Scientist: How does a small helical protein grip a surface where clusters of acidic side chains lie beside exposed tyrosines and a few arginines? That is the problem posed by our target, a CDI immunity protein domain-containing protein from Gammaproteobacteria.

The target sequence is: MNERLFEDIDCKNDPLWIAKEFFNSINGPLFIRSITYLVNGIGYGDEYFSCDFPDELDEDEEYFDGVKFRYHDDELVMSKNNFREYIVKACEKFKDLNPDRVREIDKILSDL

The starting minibinder, 75 residues long, is: MRELYEGQRNPNISYEEAKKIFKDYAKKLGMEEVFEKVFNKTYEKLKKLGLENDYHLLFMQSIKELKKIKRRLEQ

The two are predicted to dock like this:
């Protein structure tokens, strides 16, 4: 699939670039499963990108208030409200690219 | 195709397959000696959430935990 969920990302000037690239990284056959983990506060990712929640921190880890996205050594902490907004944006674009999956996505969004 | 994507592509992966693939991944990173401790720690975390039988998630979160340890060792 050549279309991305978030396009025109400026990694130099866009403070949210890590989050946008994270959602692009899960744009594939397991997108719906991945989003289902995230909306339930379950961290998910691969060896390159990850999305993590404060409830999953080990006792020796630094607390963060919000949702943390990571790419290698770079981090972004996003507010829960902004996270919810970007989940919706990613899902709406995914529906545009995958019209046969609209019902599954709408079910996820109804539980937000 | 990378080994991580193979485990990621099988949403119905078995416990034994997840453990084997994760061990192979840890071995490639030179971290075979800690693979089982990491895998078991991840299993117990998921058990507290009622998700211990989601072996795809077990595999993916084990990868995340292993990468966290690797970053600490490199600092």
């Amino acid at each position: 699939m050549n279309e991305r969920l978030f396009e025109d990302i400026d990694c130099k000037n866009d403070p949210l670039w890590i989050a946008k690239e994270f959602f692009n990284s899960i744009n594939g056959p397991l997108f719906i499963r991945s989003i289902t983990y995230l909306v339930n506060g379950i961290g998910y990712g691969d060896e390159y990108f990850s999305c993590d929640f404060p409830d999953e921190l080990d006792e020796d880890e630094e607390y963060f208030d919000g949702v943390k996205f990571r790419y290698h050594d770079d981090e972004l902490v996003m507010s829960k409200n902004n996270f919810r907004e970007y989940i919706v944006k990613a899902c709406e674009k995914f529906k545009d690219l995958n019209p046969d999956r609209v019902r599954e996505i709408d079910k996820i969004l109804s539980d937000l | 195709m990378r080994e991580l994507y193979e485990g990621q592509r099988n949403p119905n992966i078995s416990y034994e397959e997840a453990k084997k693939i994760f061990k192979d991944y840890a071995k490639k990173l030179g971290m075979e000696e800690v693979f089982e401790k990491v895998f078991n720690k991840t299993y117990e975390k998921l058990k507290k959430l009622g998700l211990e039988n989601d072996y795809h998630l077990l595999f993916m979160q084990s990868i995340k935990e292993l990468k966290k340890i690797k970053r600490r060792l490199e600092q």

Colleague: Every structure and outcome here is a computed prediction, with no assay behind it. The binder starts with its fourth helix across the site: H56, L57 and M60 meet the patch formed by target Y37, I42 and Y44, while K64 and K68 reach acidic side chains. This design is our first baseline.

Scientist: Is the mutant L4M+K23E+E65K predicted to bind more poorly than the baseline?

Colleague: No, more strongly, and it becomes the baseline. On helix 4, E65 sat near the like charge of target D58, whereas K65 forms salt bridges with target D58, D60 and E61. Turning repulsion into attraction is the likeliest explanation, though the substitutions come together. M4 gives up leucine's packing on target D46 and only grazes E47, and position 23 stays clear of the target.

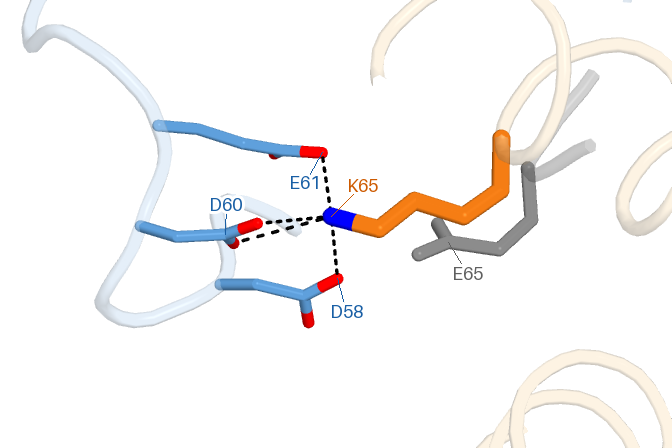
E65K is shown with the old side chain in gray, the new one in orange, and target D58, D60 and E61 in blue. Throughout, dashed lines are the polar contacts of just the one model drawn; only those that persist from model to model count as bonds in the text.

Scientist: Would adding D24E+K67I leave binding unaffected?

Colleague: No, predicted binding rises, and both substitutions are kept. Position 24 on helix 2 makes no lasting target contact, and I67 rests against target E47 just as the lysine did. The contacts don't explain the gain.

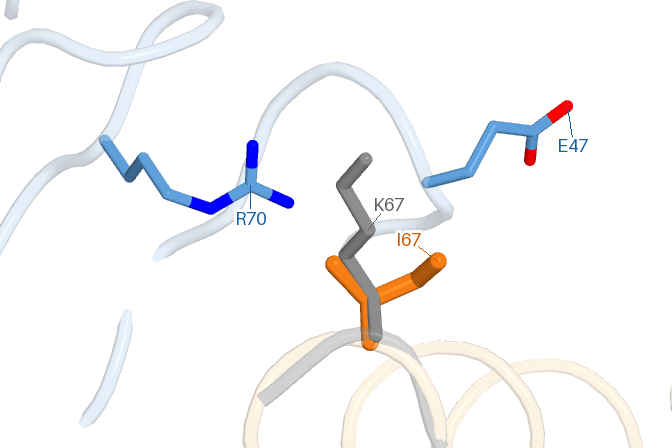
K67I is shown with target E47 and R70.

Scientist: If we introduce K45R+H56Q+R71K, should we expect improvement?

Colleague: No, expect a steep decline, so the baseline stands. R45 loses the lysine's bonds to target E56 and D58, and Q56 loses the histidine's packing and hydrogen bond with target Y44. In the baseline, R71 bridges to target D73 and E75. The shorter K71 loses those bridges but stays beside the positive target R70. The pose shifts, and any of these losses could contribute.

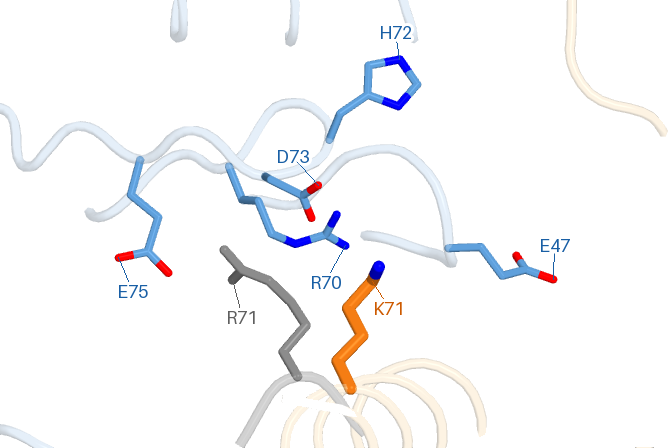
R71K is shown with target E47, R70, H72, D73 and E75.

Scientist: Is K64L+R71I+R72G a stronger or a weaker candidate?

Colleague: Much weaker, by prediction. Binder K64 lays its hydrocarbon stem against target Y44 and S50 and pairs its charged tip with D52. Leucine keeps only the Y44 packing. I71 cannot make arginine's salt bridges, and G72 gives up a faint contact with target D60 while probably loosening the helix.

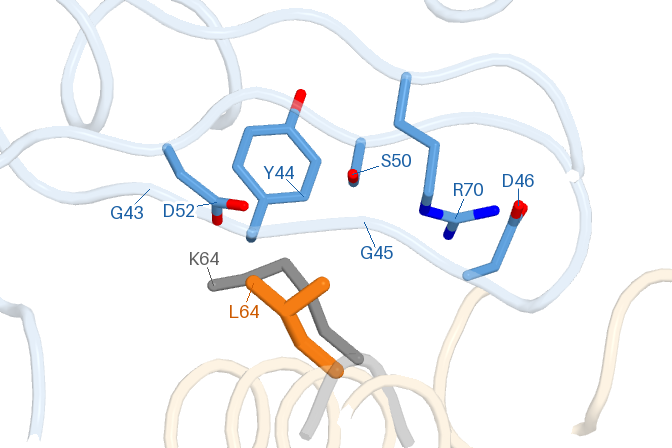
K64L is shown with target G43, Y44, G45, D46, S50, D52 and R70.

Scientist: How does predicted affinity change with Q8F+D54N+K68H?

Colleague: It falls. F8 on helix 1 exchanges hydrogen bonds to target D46 and E47 for packing on L30 and Y44, and the pose shifts. In the loop before helix 4, N54 keeps the hydrogen bond to target Y37 but has no charge to pair with R33. H68 replaces salt bridges to target D52 and E61 with a hydrogen bond and packing at E61. The new contacts apparently don't repay the lost ones.

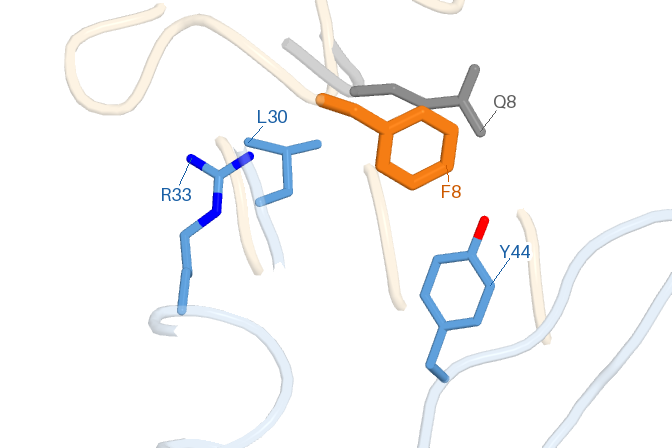
Q8F is shown with target L30, R33 and Y44, with the old binder laid onto the new pose.

Scientist: Your verdict on M4L+Q61L+K65E: tighter, looser or the same?

Colleague: Far looser in the model, with a different pose. Binder Q61 hydrogen-bonds to target E56 and the backbone of G43, which a leucine side chain cannot do. L61 settles against target N40 and I42 instead. E65 forfeits the lysine's salt bridges, and L4 leaves target E47 and Y48. Losing polar anchors on helix 4 plausibly lets the binder move.

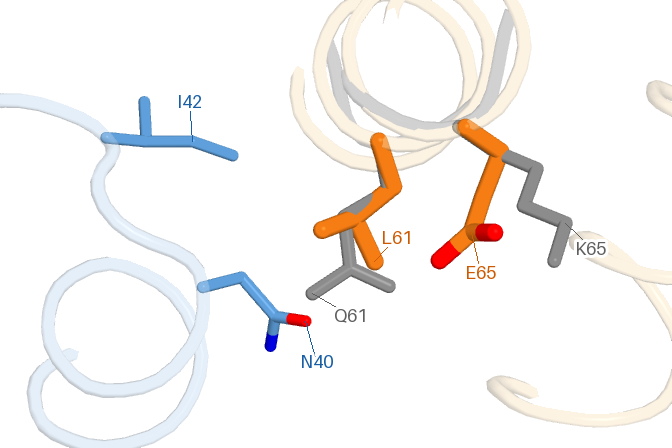
Q61L and K65E are shown with target N40 and I42, with the old binder laid onto the new pose.

Scientist: Am I right to suspect that R2K+Y25H+D54P binds more poorly?

Colleague: Yes, that is the prediction. P54 loses aspartate's bonds to target R33 and Y37, and nearby binder H56 loses its hydrogen bond to target Y44. That seems more consequential than K2 moving from target Y48 to F49, or H25 brushing target E47 as the tyrosine did.

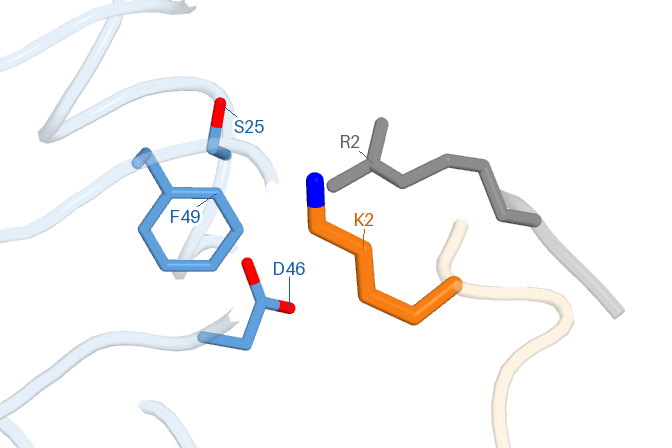
R2K is shown with target S25, D46 and F49, with the old binder laid onto the new pose.

Scientist: Would H56Y+M60Y leave binding where it is?

Colleague: Yes, predicted binding is essentially unchanged, so the baseline stays. Y56 keeps histidine's contacts with target R33 and Y44 and extends to L30 and Y37. Y60 adds target D46 to methionine's packing on Y44, while binder P11 loses its backbone hydrogen bond to target R33. The larger rings touch more of the target for no net gain.

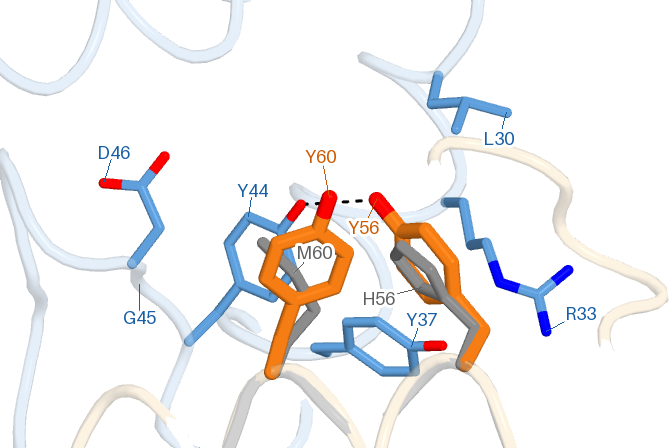
H56Y and M60Y are shown with target L30, R33, Y37, Y44, G45 and D46.

Scientist: Should we expect R2G+L51F+K64H to improve the binder?

Colleague: No, expect a large drop. H64 hydrogen-bonds to target D52 and the G45 backbone, but a mostly neutral ring is probably a poor substitute for lysine's salt bridge. G2 loses the packing on target Y48, and F51 in the loop meets target I42 as leucine did.

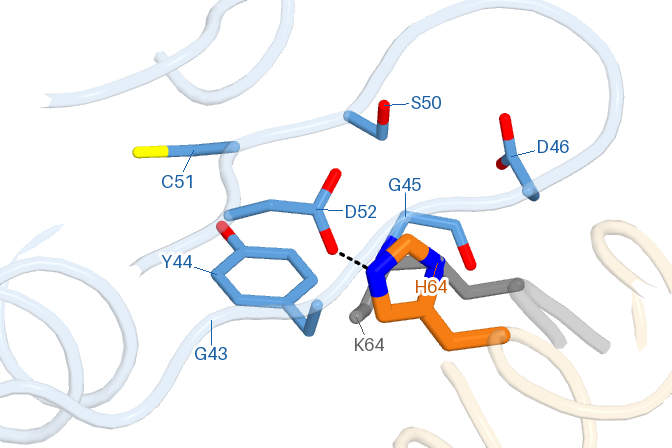
K64H is shown with target G43, Y44, G45, D46, S50, C51 and D52.

Scientist: Does D54W+R72N make a stronger or a weaker candidate?

Colleague: A far weaker one, the prediction suggests. Despite its size, W54 only skims target R33 and Y37, where aspartate bonded to both, and binder H56 comes away from target Y44. Position 72 grazes target D60 either way, so I suspect the tryptophan more.

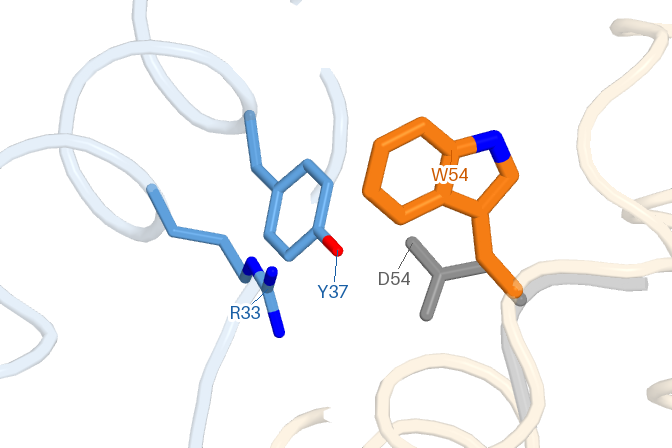
D54W is shown with target R33 and Y37.

Scientist: Describe the change in predicted affinity from K64R+K65E.

Colleague: It drops. R64 keeps the salt bridge to target D52 and gains one to E56, though it leaves Y44. E65 trades the lysine's bridges for repulsion near target D58. That charge reversal is the likelier cause, and it obscures whether arginine suits position 64.

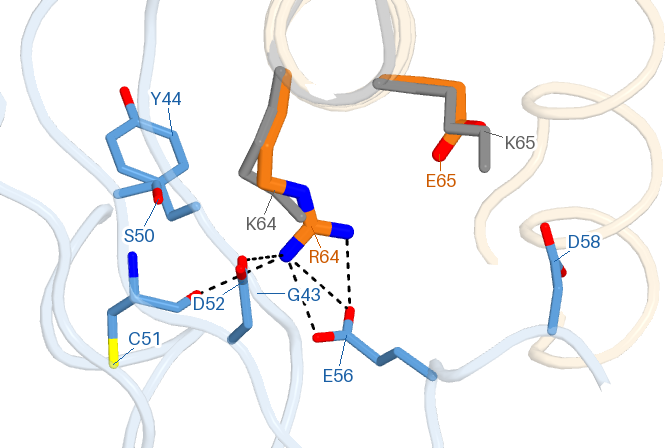
K64R and K65E are shown with target G43, Y44, S50, C51, D52, E56 and D58.

Scientist: And L51A+L57F+K64S: tighter, looser or the same?

Colleague: Much looser, as modelled, and the pose shifts. A51 leaves target I42 for Y37, while F57 adds target Y44 to leucine's contacts with Y37 and I42. The short S64 touches only target G45 and loses the bridge to D52. Every mutant so far without a positive charge at 64 fares very badly, though always with other substitutions present.

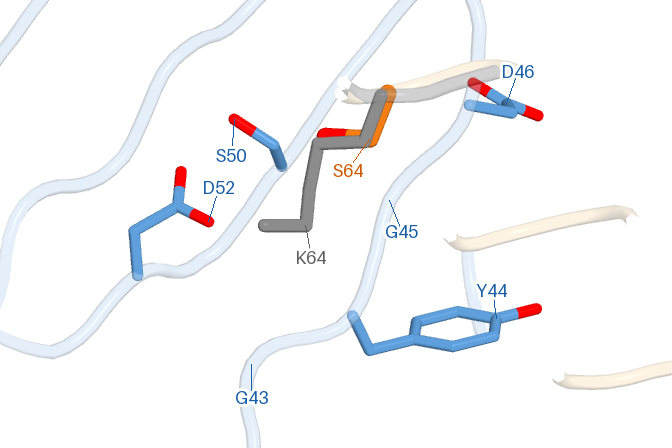
K64S is shown with target G43, Y44, G45, D46, S50 and D52.

Scientist: Is it true that Y5D+P11S+H56R binds more poorly than the baseline?

Colleague: Yes, it is predicted to. R56 brings a positive charge up against target R33 and loses Y44. S11 gives up proline's contacts with target L30 and R33, and D5 loses a slight touch on target E47. The pose shifts and binder D54 parts from target R33, so this region seems disrupted from several sides.

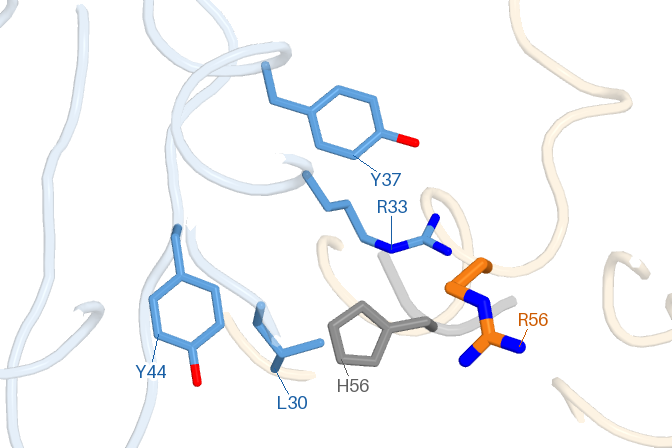
H56R is shown with target L30, R33, Y37 and Y44.

Scientist: Would binding be unaffected by Q8F+K41A+L57V?

Colleague: No, computed binding declines. F8 again swaps hydrogen bonds for packing on target Y44, and binder H56 loses its hold on that ring. A41 on helix 3 removes salt bridges to target D58 and E59. The smaller V57 keeps target Y37 but no longer reaches I42. Each could carry part of the cost.

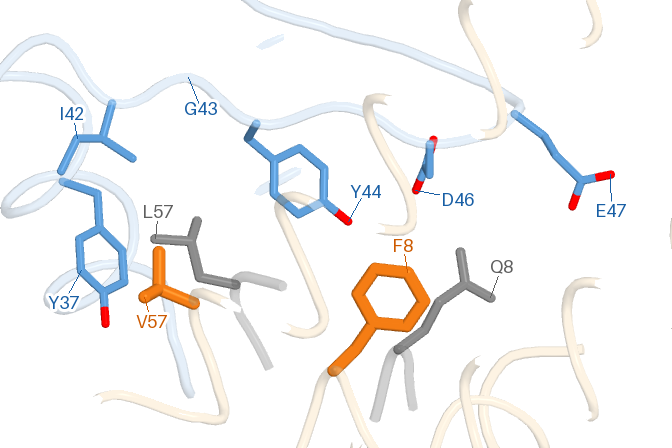
L57V and Q8F are shown with target Y37, I42, G43, Y44, D46 and E47.

Scientist: With L57I+K65Y+R71D, should we expect improvement?

Colleague: No, expect a sharp decline. I57 preserves the packing on target Y37 and I42 and adds Y44. But Y65 and D71 make no lasting target contact, so the bridges to target D58, D60, E61, D73 and E75 vanish. Those lost charge pairs are the probable cause.

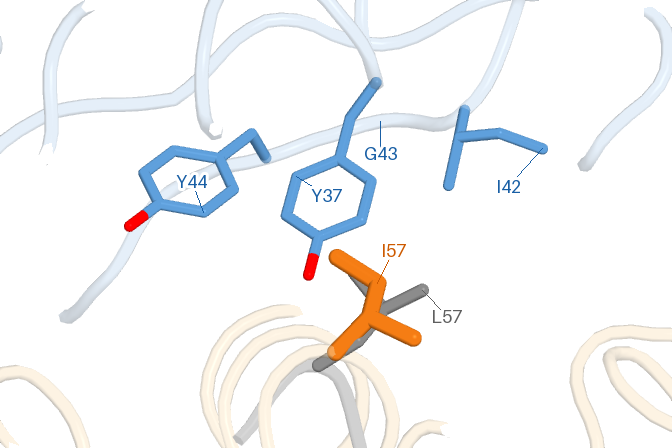
L57I is shown with target Y37, I42, G43 and Y44.

Scientist: Is K41E+Q61L stronger or weaker?

Colleague: Far weaker, going by the model. E41 puts an acid where lysine paired with target D58 and E59, and it finds no partner. L61 again trades hydrogen bonds to target G43 and E56 for packing on I42, which binder L51 now leaves. Both substitutions remove polar partners from the acidic stretch, so either may be responsible.

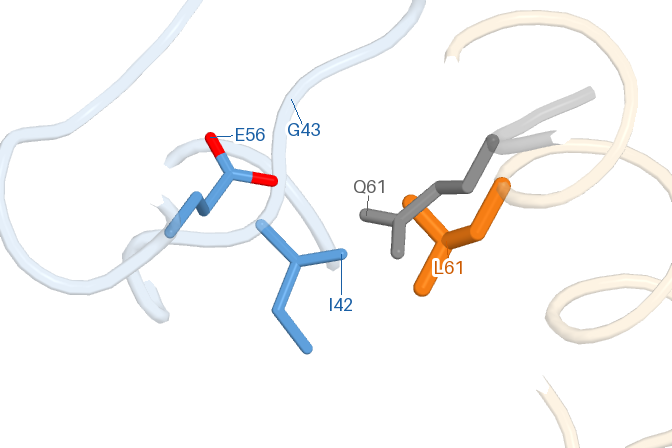
Q61L is shown with target I42, G43 and E56.

Scientist: What does D54E+Q61K+K65E do to predicted affinity?

Colleague: It lowers it. K61 keeps the hydrogen bond to target G43 and forms a salt bridge with E56, which looks chemically reasonable. But E65 sits near the like charges of target D52 and E61. E54 keeps target Y37 yet misses R33, suggesting that length matters there as well as charge.

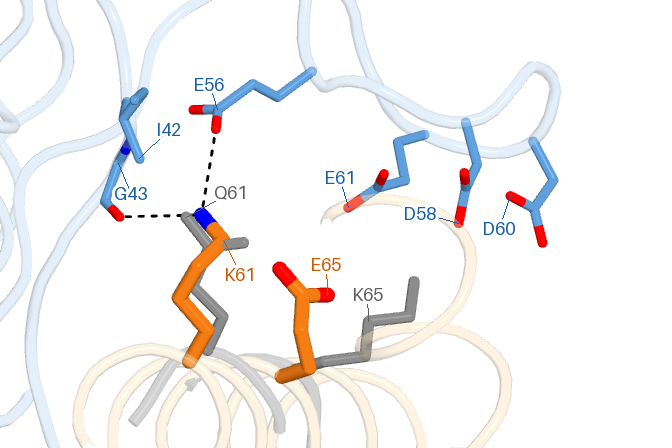
Q61K and K65E are shown with target I42, G43, E56, D58, D60 and E61.

Scientist: What is the verdict on G7A+F35A+H56Y?

Colleague: Tighter, by prediction, and it becomes the baseline. Y56 again spreads across target L30, R33, Y37 and Y44, keeping the hydrogen bond to Y44. A7 on helix 1 and A35 on helix 3 make no lasting target contact, nor did the residues they replace, though they might alter the binder's fold. Since H56Y brought no gain alongside M60Y, we can't credit the tyrosine alone.

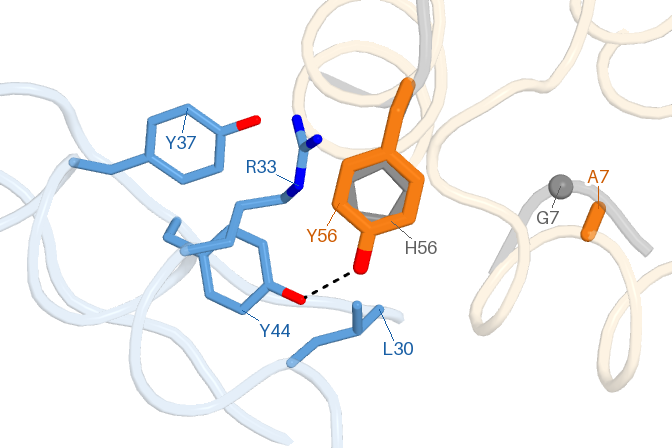
H56Y and G7A are shown with target L30, R33, Y37 and Y44.

Scientist: Which design comes out best overall?

Colleague: That last one, carrying L4M+G7A+K23E+D24E+F35A+H56Y+E65K+K67I. It is predicted to bind far better than the start, with a confidently modelled interface.

Its sequence is: MREMYEAQRNPNISYEEAKKIFEEYAKKLGMEEVAEKVFNKTYEKLKKLGLENDYYLLFMQSIKKLIKIKRRLEQ

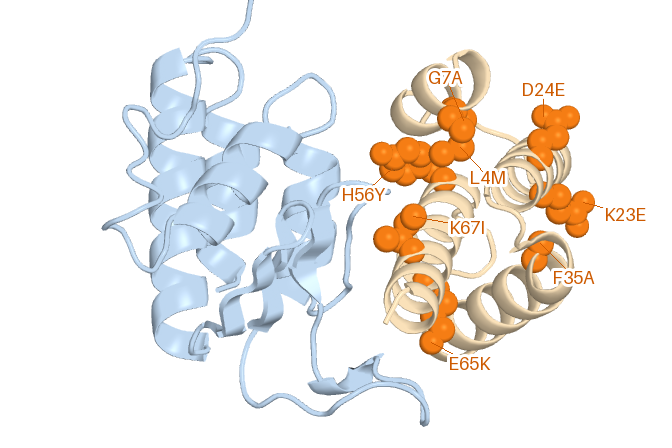
The final complex is shown with the target in pale blue, the binder in pale orange, and side chains that differ from the start as orange spheres.

Scientist: So what does this target want from a binder?

Colleague: The predictions favor long, positive side chains facing its acids: binder K41, K45, K65 and K68 along the target stretch from D52 to E61, K64 lying across target Y44 to reach D52, and R71 reaching target D73 and E75. Binder position 61 seems to need a hydrogen-bond donor such as glutamine for the target G43 backbone.

On the hydrophobic patch, they favor leucines at binder 51 and 57 against target I42 and Y37, methionine at 60, and tyrosine or histidine at 56 to pack and hydrogen-bond with target Y44. Target R33 calls for an acid, and aspartate at binder 54 is the only residue tried there that pairs with it.

They disfavor acids at binder 41, 65 or 71, an uncharged residue at 64, arginine at 56, and trading polar bonds for hydrophobic bulk at 8, 54 or 61. Because the substitutions come in groups, these preferences are inferences, firmest where the same loss recurs across mutants.